Researcher: A protein surface that mixes greasy side chains with flexible, positively charged ones is awkward to bind, because a partner must cover the former without stranding the latter away from water. That is the problem at this site on the acyl-CoA thioester hydrolase YbgC from Spirochaetota.

The target sequence is: MHIFPVRVYYSDTDCGGIVYHARYLDFAEHARTELLREIAQRHRFDGNQSAMLNLSKTGFVVKSITIDYRKPAKLDDLLEVRTTVTSMKRFSMTLTQQVFKDEDLIADLLVKVAAIHLDTLKPQPLGDDLQKAFLGG

The starting nanobody is: QVQLQESGGGLVQPGGSLRLSCAASGSDISEYLAGWYRQAPGKQREPVAISFQYSPPLYAEPVKGRFTISRDNAQNKVYLQMNSLKPEDTAVYYCWLFDWDTGKESWGQGTQVTVSS

The two are predicted to dock like this:
């Protein structure tokens, strides 16, 4: 499970003082980007270059997002985006991303992502090494 | 079974424009990765443009800024707008659908684009 902290700022709220619903998608995206950054750093440090398939050459694209809004969040709230890989397929994976304030579930996202090789523009299989990297192996 | 029918190819002068259309039947294209490939004489088939369901499209370097891929999910069609055409763009253009979950591909029969003076 990956945890990404988010502070709610003025720009994240509507005139009623609660987080505008679309901002949760950005919070989730930033959390996924930081997860990828950490994976890339871990594999460079471990020297397993082939397992990461050169992440600078891999594009991760969103296939779909389902989001369920449970409770509002407000200006200056400190949130956590908790990301878990819940399934892996040959060309795609499913992430559960939950936004918490303390122990309160604020929003619940189901995100399907897929990989494209950026030089060839072809779908890239999520091989065993890449699957192990995302699952913390 | 998905069936794909391309149209809109033809002969055009350099600098001209064409709009390719791909009509799909047998499945809803909103469930697929969609794209256009091309094959020039004596070369391998290569991707040109890839349209995702909810992400910005990707383009091959030679066509960036000149070609635009789009979808019409209501009409079940995929389009390729080709502007500033060059002789190097001469090829048979193929419509392509890809199922992310199974890895299955579907291809059209192709439409010829010829760019010459």
């Amino acid at each position: 499970m990956h945890i990404f902290p988010v502070r709610v700022y003025y720009s994240d709220t509507d005139c009623g003082g609660i987080v505008y619903h679309a901002r949760y998608l950005d919070f989730a995206e930033h959390a996924r980007t930081e997860l990828l950054r950490e994976i890339a750093q871990r594999h460079r440090f471990d020297g397993n270059q082939s397992a990461m398939l050169n992440l600078s050459k891999t594009g991760f694209v969103v296939k779909s997002i389902t989001i369920d809004y449970r409770k509002p969040a407000k200006l200056d709230d400190l949130l956590e985006v908790r990301t878990t890989v819940t399934s892996m397929k040959r060309f795609s994976m499913t992430l559960t991303q939950q936004v918490f304030k303390d122990e309160d579930l604020i929003a619940d996202l189901l995100v399907k992502v897929a990989a494209i090789h950026l030089d060839t523009l072809k779908p890239q299989p999520l091989g065993d090494d890449l699957q192990k990297a995302f699952l913390g192996g | 079974q998905v069936q794909l029918q391309e149209s809109g190819g033809g002969l055009v002068q350099p600098g001209g424009s064409l709009r390719l259309s791909c009509a799909a039947s047998g499945s809803d294209i909103s469930e697929y990765l969609a794209g256009w490939y091309r094959q020039a004489p004596g070369k391998q088939r290569e991707p040109v443009a890839i349209s995702f369901q909810y992400s910005p499209p990707l383009y091959a370097e030679p066509v960036k800024g000149r070609f635009t891929i789009s979808r019409d999910n209501a009409q079940n069609k995929v389009y390729l707008q080709m502007n500033s055409l060059k002789p190097e763009d001469t090829a048979v253009y193929y419509c392509w659908l890809f199922d992310w979950d199974t890895g299955k591909e579907s291809w059209g029969q192709g439409t010829q684009v010829t760019v010459s003076s």

Modeller: All the structures and effects on binding discussed here are inferred by computation, not observed. Numbering runs sequentially along each chain and follows no antibody scheme.

Researcher: What does G103E do in the binder's CDR3?

Modeller: The starting design has no reliable placement on the target, so Gly103 has no assignable contacts. The replacement is predicted to be harmful. It adds charge and restricts the backbone, but the variant cannot be placed either, leaving the cause unknown.

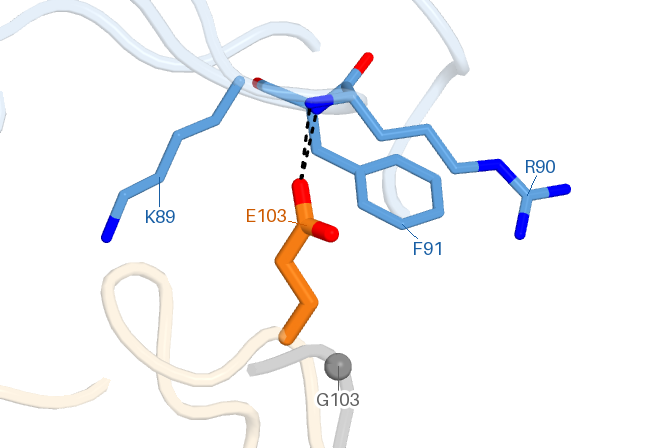
G103E is shown with target Lys89, Arg90 and Phe91, with the old side chain gray, the new one orange and target residues blue. Only one of the repeated predictions is pictured each time, with dashes for its possible hydrogen bonds; the text counts only contacts that most of the models share.

Researcher: And G103E together with Y54H in CDR2?

Modeller: Neither original residue has known partners. Predicted binding is weaker than for the start. The complex remains uncertain, so contacts cannot tell us what the smaller histidine ring does.

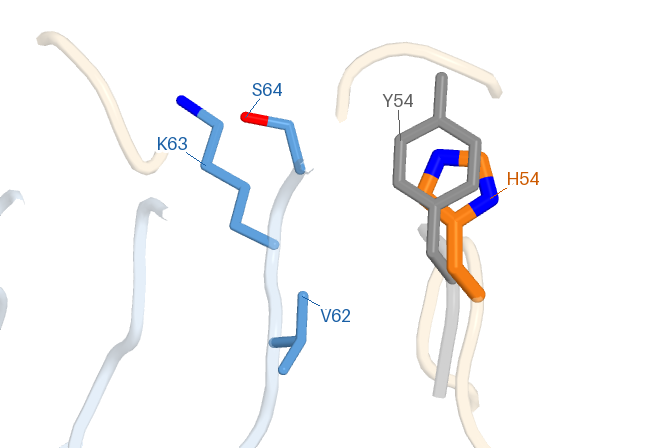
Y54H is shown with target Val62, Lys63 and Ser64.

Researcher: What about F98W in CDR3?

Modeller: What Phe98 touches in the starting design is also unknown. The modelled interaction gets weaker. Tryptophan offers more aromatic surface, but no dependable arrangement emerges to explain the result.

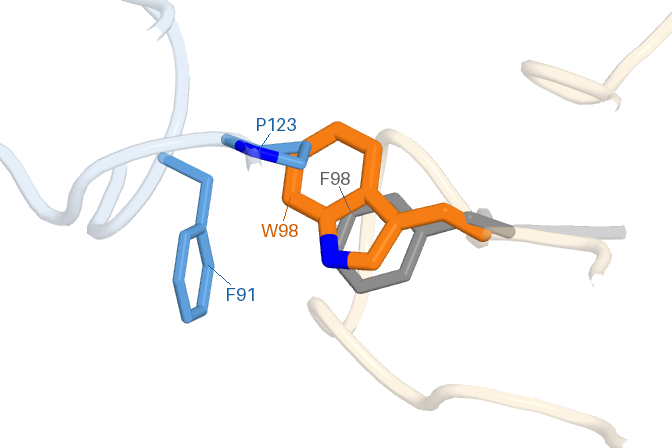
F98W is shown with target Phe91 and Pro123.

Researcher: How does D101P with G103E fare?

Modeller: Both CDR3 positions lack defined contacts, and the pair is predicted to be harmful. Adding proline and removing glycine both limit a loop's shapes, though with the placement unresolved that is only a possible cause.

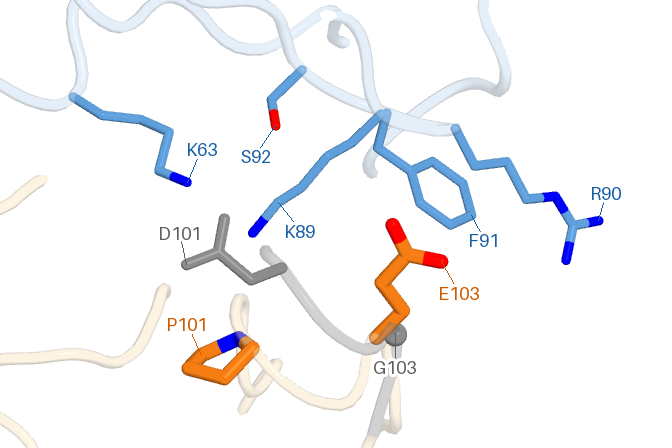
G103E and D101P are shown with target Lys63, Lys89, Arg90, Phe91 and Ser92.

Researcher: And W100Q, in the same loop?

Modeller: Trp100 has no assignable partners in the start. With glutamine, predicted binding is weaker and the geometry stays uncertain. Losing a large nonpolar surface may be the cost. The start remains the best design so far.

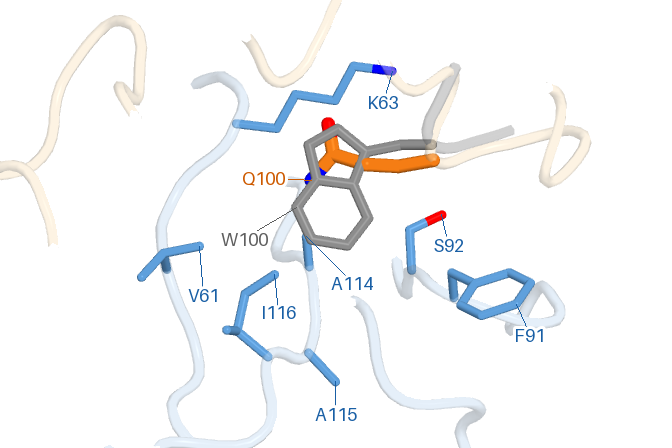
W100Q is shown with target residues including Val61, Lys63, Phe91 and Ala114.

Researcher: What happens with Q53E and Y54F in CDR2?

Modeller: Contacts for Gln53 and Tyr54 are undefined. The modelled interaction gets stronger, and both replacements are carried forward. The binder now has a credible placement, in which Glu53 makes no lasting target contact and Phe54 only grazes target Val62 and Lys63. Such sparse contacts do not explain the gain, and neither replacement can be credited alone.

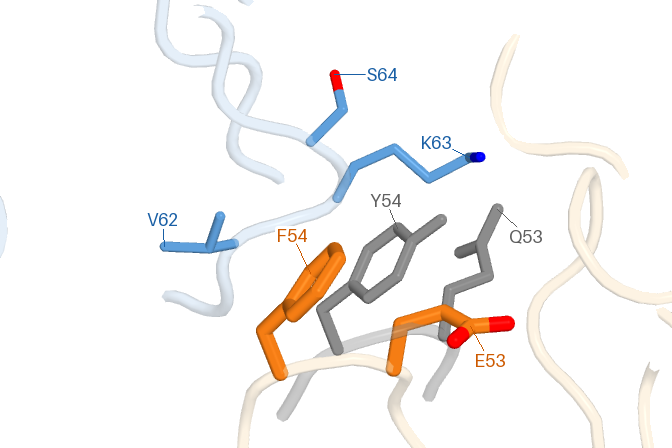
Y54F and Q53E are shown with target Val62, Lys63 and Ser64.

Researcher: On that background, what do G103E and E105I do?

Modeller: In CDR3, Gly103 brushes target Phe91, while Glu105 has no consistent partner. The pair is predicted to be helpful and joins the best design so far.

Glu103 lies against target Lys89 and Phe91, and hydrogen-bonds to the backbone of Arg90, Phe91 and Ser92 and to the Ser92 side chain. Ile105 lightly meets target Lys122 and Pro123. Elsewhere, binder Glu31 gains a salt bridge to target Lys63, and binder Tyr37 engages target Lys122 and the Thr120 backbone. Binder Ser55 and Trp100 lose their packing against target Val61 and Ile116, respectively.

A carboxylate suits a loop offering backbone amides and a hydroxyl. Since G103E was unfavorable in the start, its value probably depends on the accompanying residues.

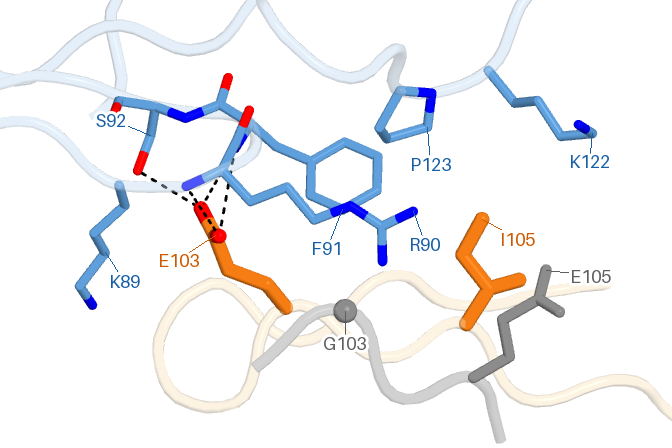
G103E and E105I are shown with target Lys89 through Ser92, Lys122 and Pro123.

Researcher: What about L58V with F98M?

Modeller: Leu58 in CDR2 rests against target Leu121, and Phe98 against target Phe91 and Pro123. Predicted binding is much weaker, and the binder loses its defined placement. A shorter side chain and a missing ring could each loosen the nonpolar fit, but this variant cannot separate them.

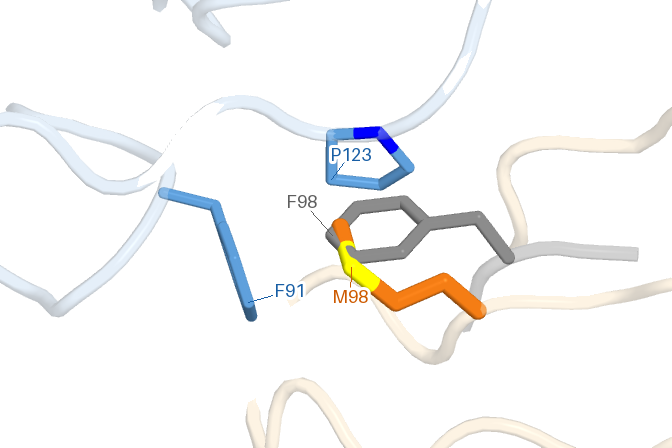
F98M is shown with target Phe91 and Pro123.

Researcher: And F52E with E103G?

Modeller: Phe52 in CDR2 covers target Val61 and Ile116, while Glu103 holds the target's Lys89 to Ser92 segment. The modelled interaction gets far weaker, with no trustworthy arrangement left. Putting a charge against nonpolar side chains and removing a hydrogen-bond anchor could both contribute.

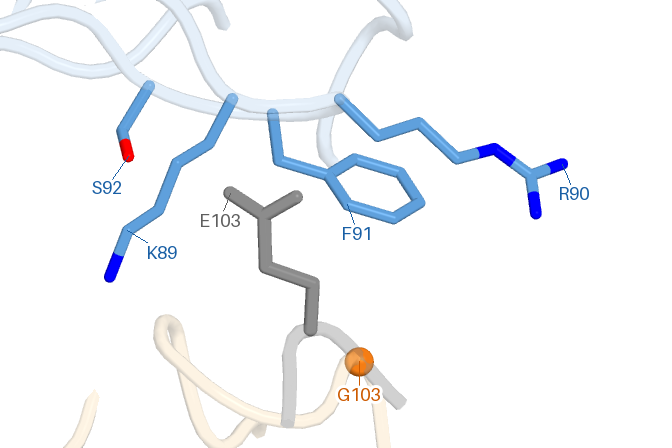
E103G is shown with target Lys89, Arg90, Phe91 and Ser92.

Researcher: What does W96E do?

Modeller: Trp96 in CDR3 lies against target Lys122 and Pro123. This replacement is predicted to be very harmful, and the new contacts cannot be assigned. Glutamate might seem a natural partner for lysine, but the ring probably serves to cover proline and the lysine's hydrocarbon stem, which a small charged group does poorly.

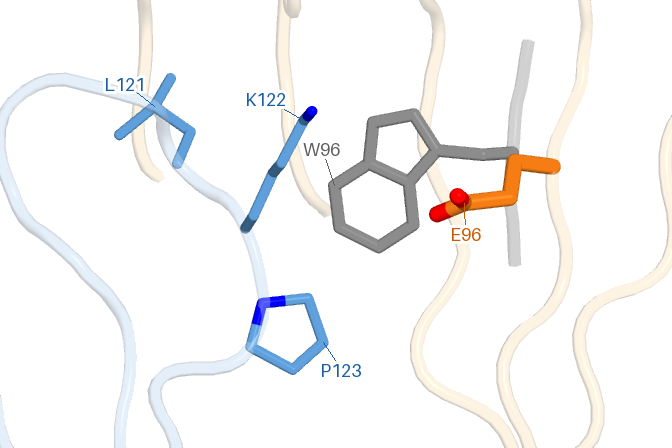
W96E is shown with target Leu121, Lys122 and Pro123.

Researcher: How about F52Y?

Modeller: Phe52 sits against target Val61 and Ile116. Tyrosine is predicted to be harmless but no real gain, so phenylalanine stays. Tyr52 keeps only a light touch on target Val61. That suggests the exact packing here is negotiable, at least while an aromatic ring remains.

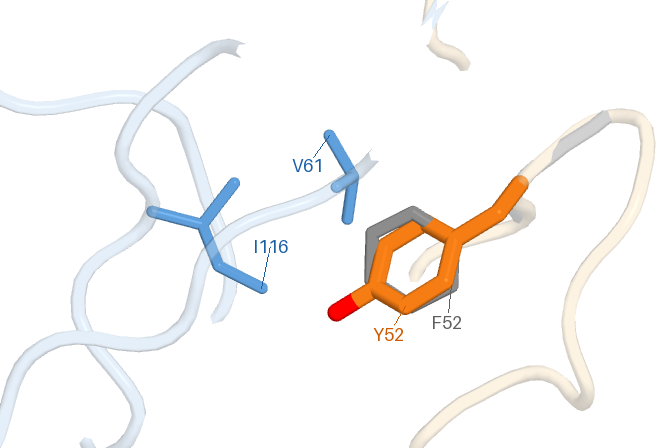
F52Y is shown with target Val61 and Ile116.

Researcher: And I105H?

Modeller: Ile105 only skims target Lys122 and Pro123. With histidine, predicted binding is much weaker, and the complex is no longer well defined. Those slight contacts do not explain so large an effect. Isoleucine may support the shape of CDR3 or the neighboring binder side chains.

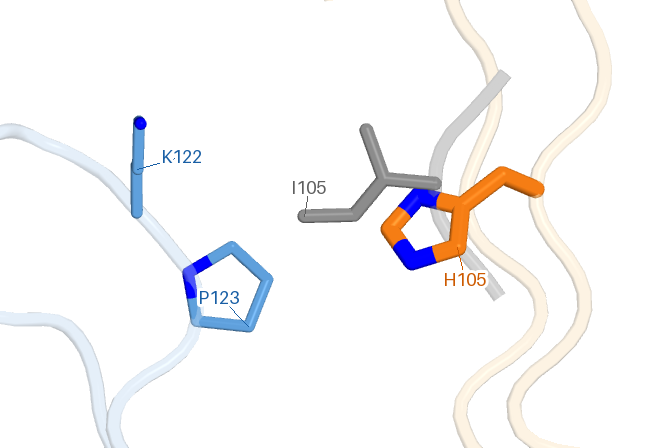
I105H is shown with target Lys122 and Pro123.

Researcher: What comes of F98V with D101W?

Modeller: Phe98 contacts target Phe91 and Pro123, and the backbone of Asp101 hydrogen-bonds to target Lys89. Together the replacements make the modelled interaction far weaker, leaving no reliable placement. Valine may underfill the space, or tryptophan may disturb the loop; their shares are unknown.

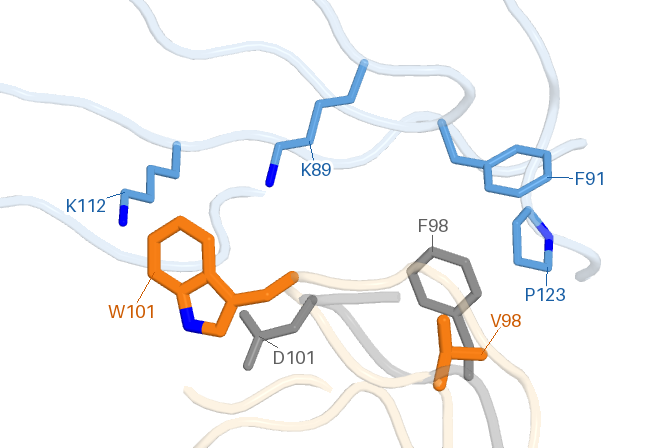
F98V and D101W are shown with target Lys89, Phe91, Lys112 and Pro123.

Researcher: What if F54Y and E103G restore two starting residues?

Modeller: Phe54 grazes target Val62 and Lys63, and Glu103 hydrogen-bonds to target Arg90 through Ser92. The combination is predicted to be very harmful. Tyr54 settles against target Lys63 and Ser64, and binder Leu33 meets target Pro123, but Gly103 merely brushes target Phe91. Binder Glu31 loses its salt bridge, Tyr37 its hydrogen bond, and Trp96 its contact with target Lys122. The added packing apparently cannot offset these losses.

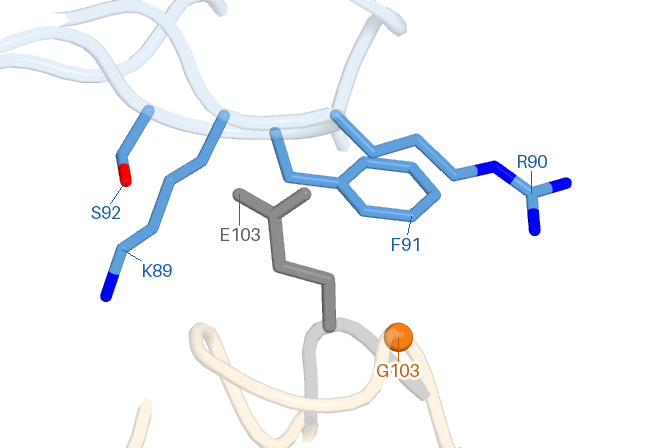
E103G is shown beside the target segment from Lys89 to Ser92.

Researcher: And E103G alone?

Modeller: Glu103 starts with the same hydrogen bonds and rests against target Lys89 and Phe91. Without it, predicted binding is much weaker. Glycine retains only faint contact with target Phe91. Binder Asp101 gains a salt bridge to target Lys89, but binder Glu31 loses its bridge to target Lys63, and binder Tyr37 its hold on target Thr120 and Lys122. This isolates Glu103 as important in this background, probably as an anchor that also positions distant parts of the binder.

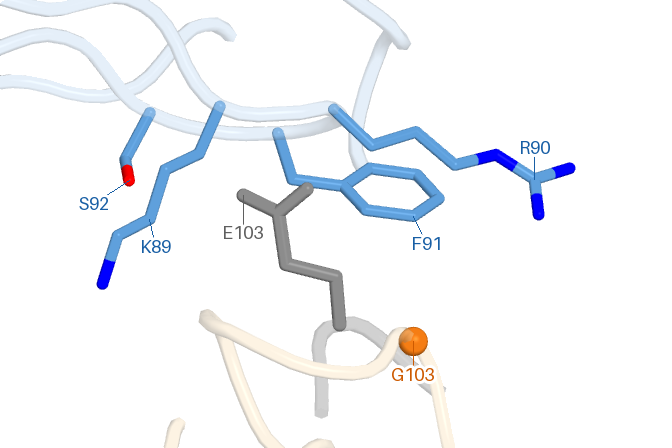
The single replacement E103G is shown with target Lys89, Arg90, Phe91 and Ser92.

Researcher: What does F98W do in the best design so far?

Modeller: Here Phe98 lies against target Phe91 and Pro123. The modelled interaction gets much stronger, and the replacement is kept. Trp98 retains both partners and also reaches target Ala114, so the larger ring probably fills this nonpolar patch more completely. The same replacement was unfavorable in the start, which suggests that the extra bulk pays only once other residues position the loop.

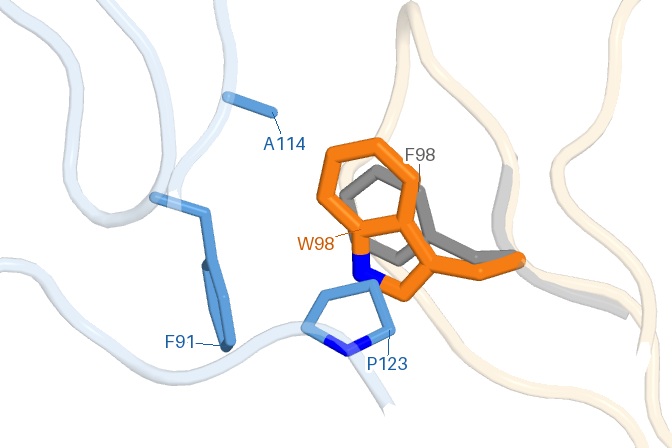
F98W is shown with target Phe91, Ala114 and Pro123.

Researcher: And W98V with W100L?

Modeller: Trp98 spans target Phe91, Ala114 and Pro123, while Trp100 covers target Val61, Lys63, Val113 and Ala114. Predicted binding is far weaker. Of those partners, Val98 keeps only Pro123, and Leu100 keeps Lys63 and Ala114. Binder Glu103 gains contact with target Arg90 but loses its packing against Lys89 and its bond to the Phe91 backbone, and binder Glu31 loses its salt bridge. Nonpolar character without enough size seems insufficient, though the two replacements cannot be judged separately.

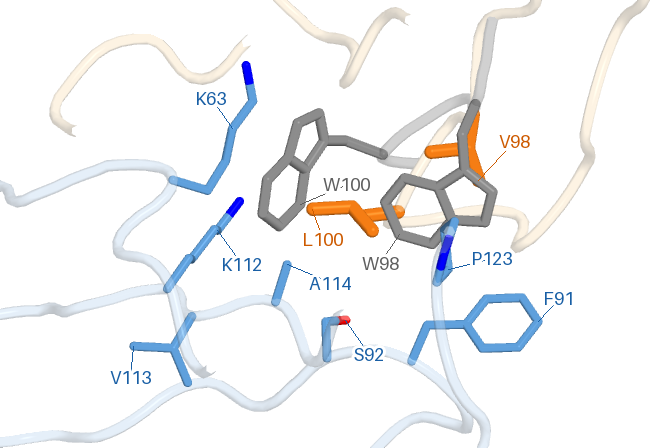
W100L and W98V are shown with target residues including Lys63, Phe91, Val113, Ala114 and Pro123.

Researcher: Which design is best overall?

Modeller: The one carrying Q53E, Y54F, F98W, G103E and E105I. Its predicted binding is much stronger than that of the start, and its interface is modelled with confidence.

Its sequence is: QVQLQESGGGLVQPGGSLRLSCAASGSDISEYLAGWYRQAPGKQREPVAISFEFSPPLYAEPVKGRFTISRDNAQNKVYLQMNSLKPEDTAVYYCWLWDWDTEKISWGQGTQVTVSS

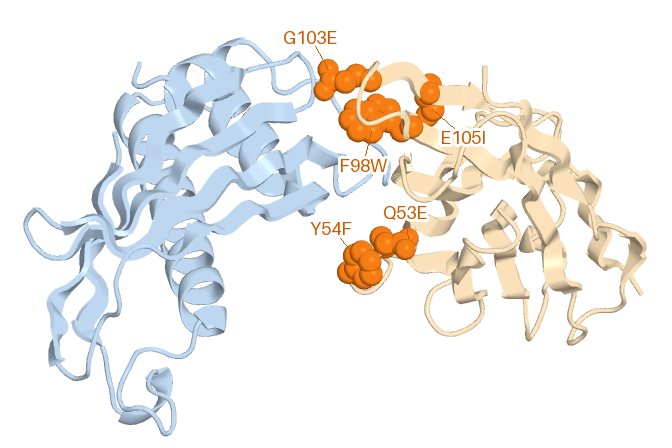
The whole final complex is shown with the target pale blue, the binder pale orange and the side chains that differ from the start as orange spheres.

Researcher: So what does this target want from a binder?

Modeller: The predictions favor broad aromatic cover from CDR3: Trp96 against target Lys122 and Pro123, Trp98 across target Phe91, Ala114 and Pro123, and Trp100 over the target strands bearing Val61 and Ala114. Around them, binder Leu33 and Phe52 cover target Val61, while binder Pro47, Ile50 and Leu58 gather around target Leu121. Tyrosine is tolerated at binder position 52.

They also favor well-placed polar groups, with the clearest evidence for binder Glu103 against the target backbone from Arg90 to Ser92. Binder Glu31 pairs with target Lys63, and framework Tyr37 bonds to the target's Thr120 backbone.

They argue against glutamate at binder position 96, histidine in place of Ile105, and a return to glycine at 103 once the anchor has formed. Variants that shrink the rings at 98 or 100 also fare poorly. Context matters too, since Glu103 and Trp98 are each predicted to be harmful alone in the start, and are favored only in a binder that already has a defined seat on the target.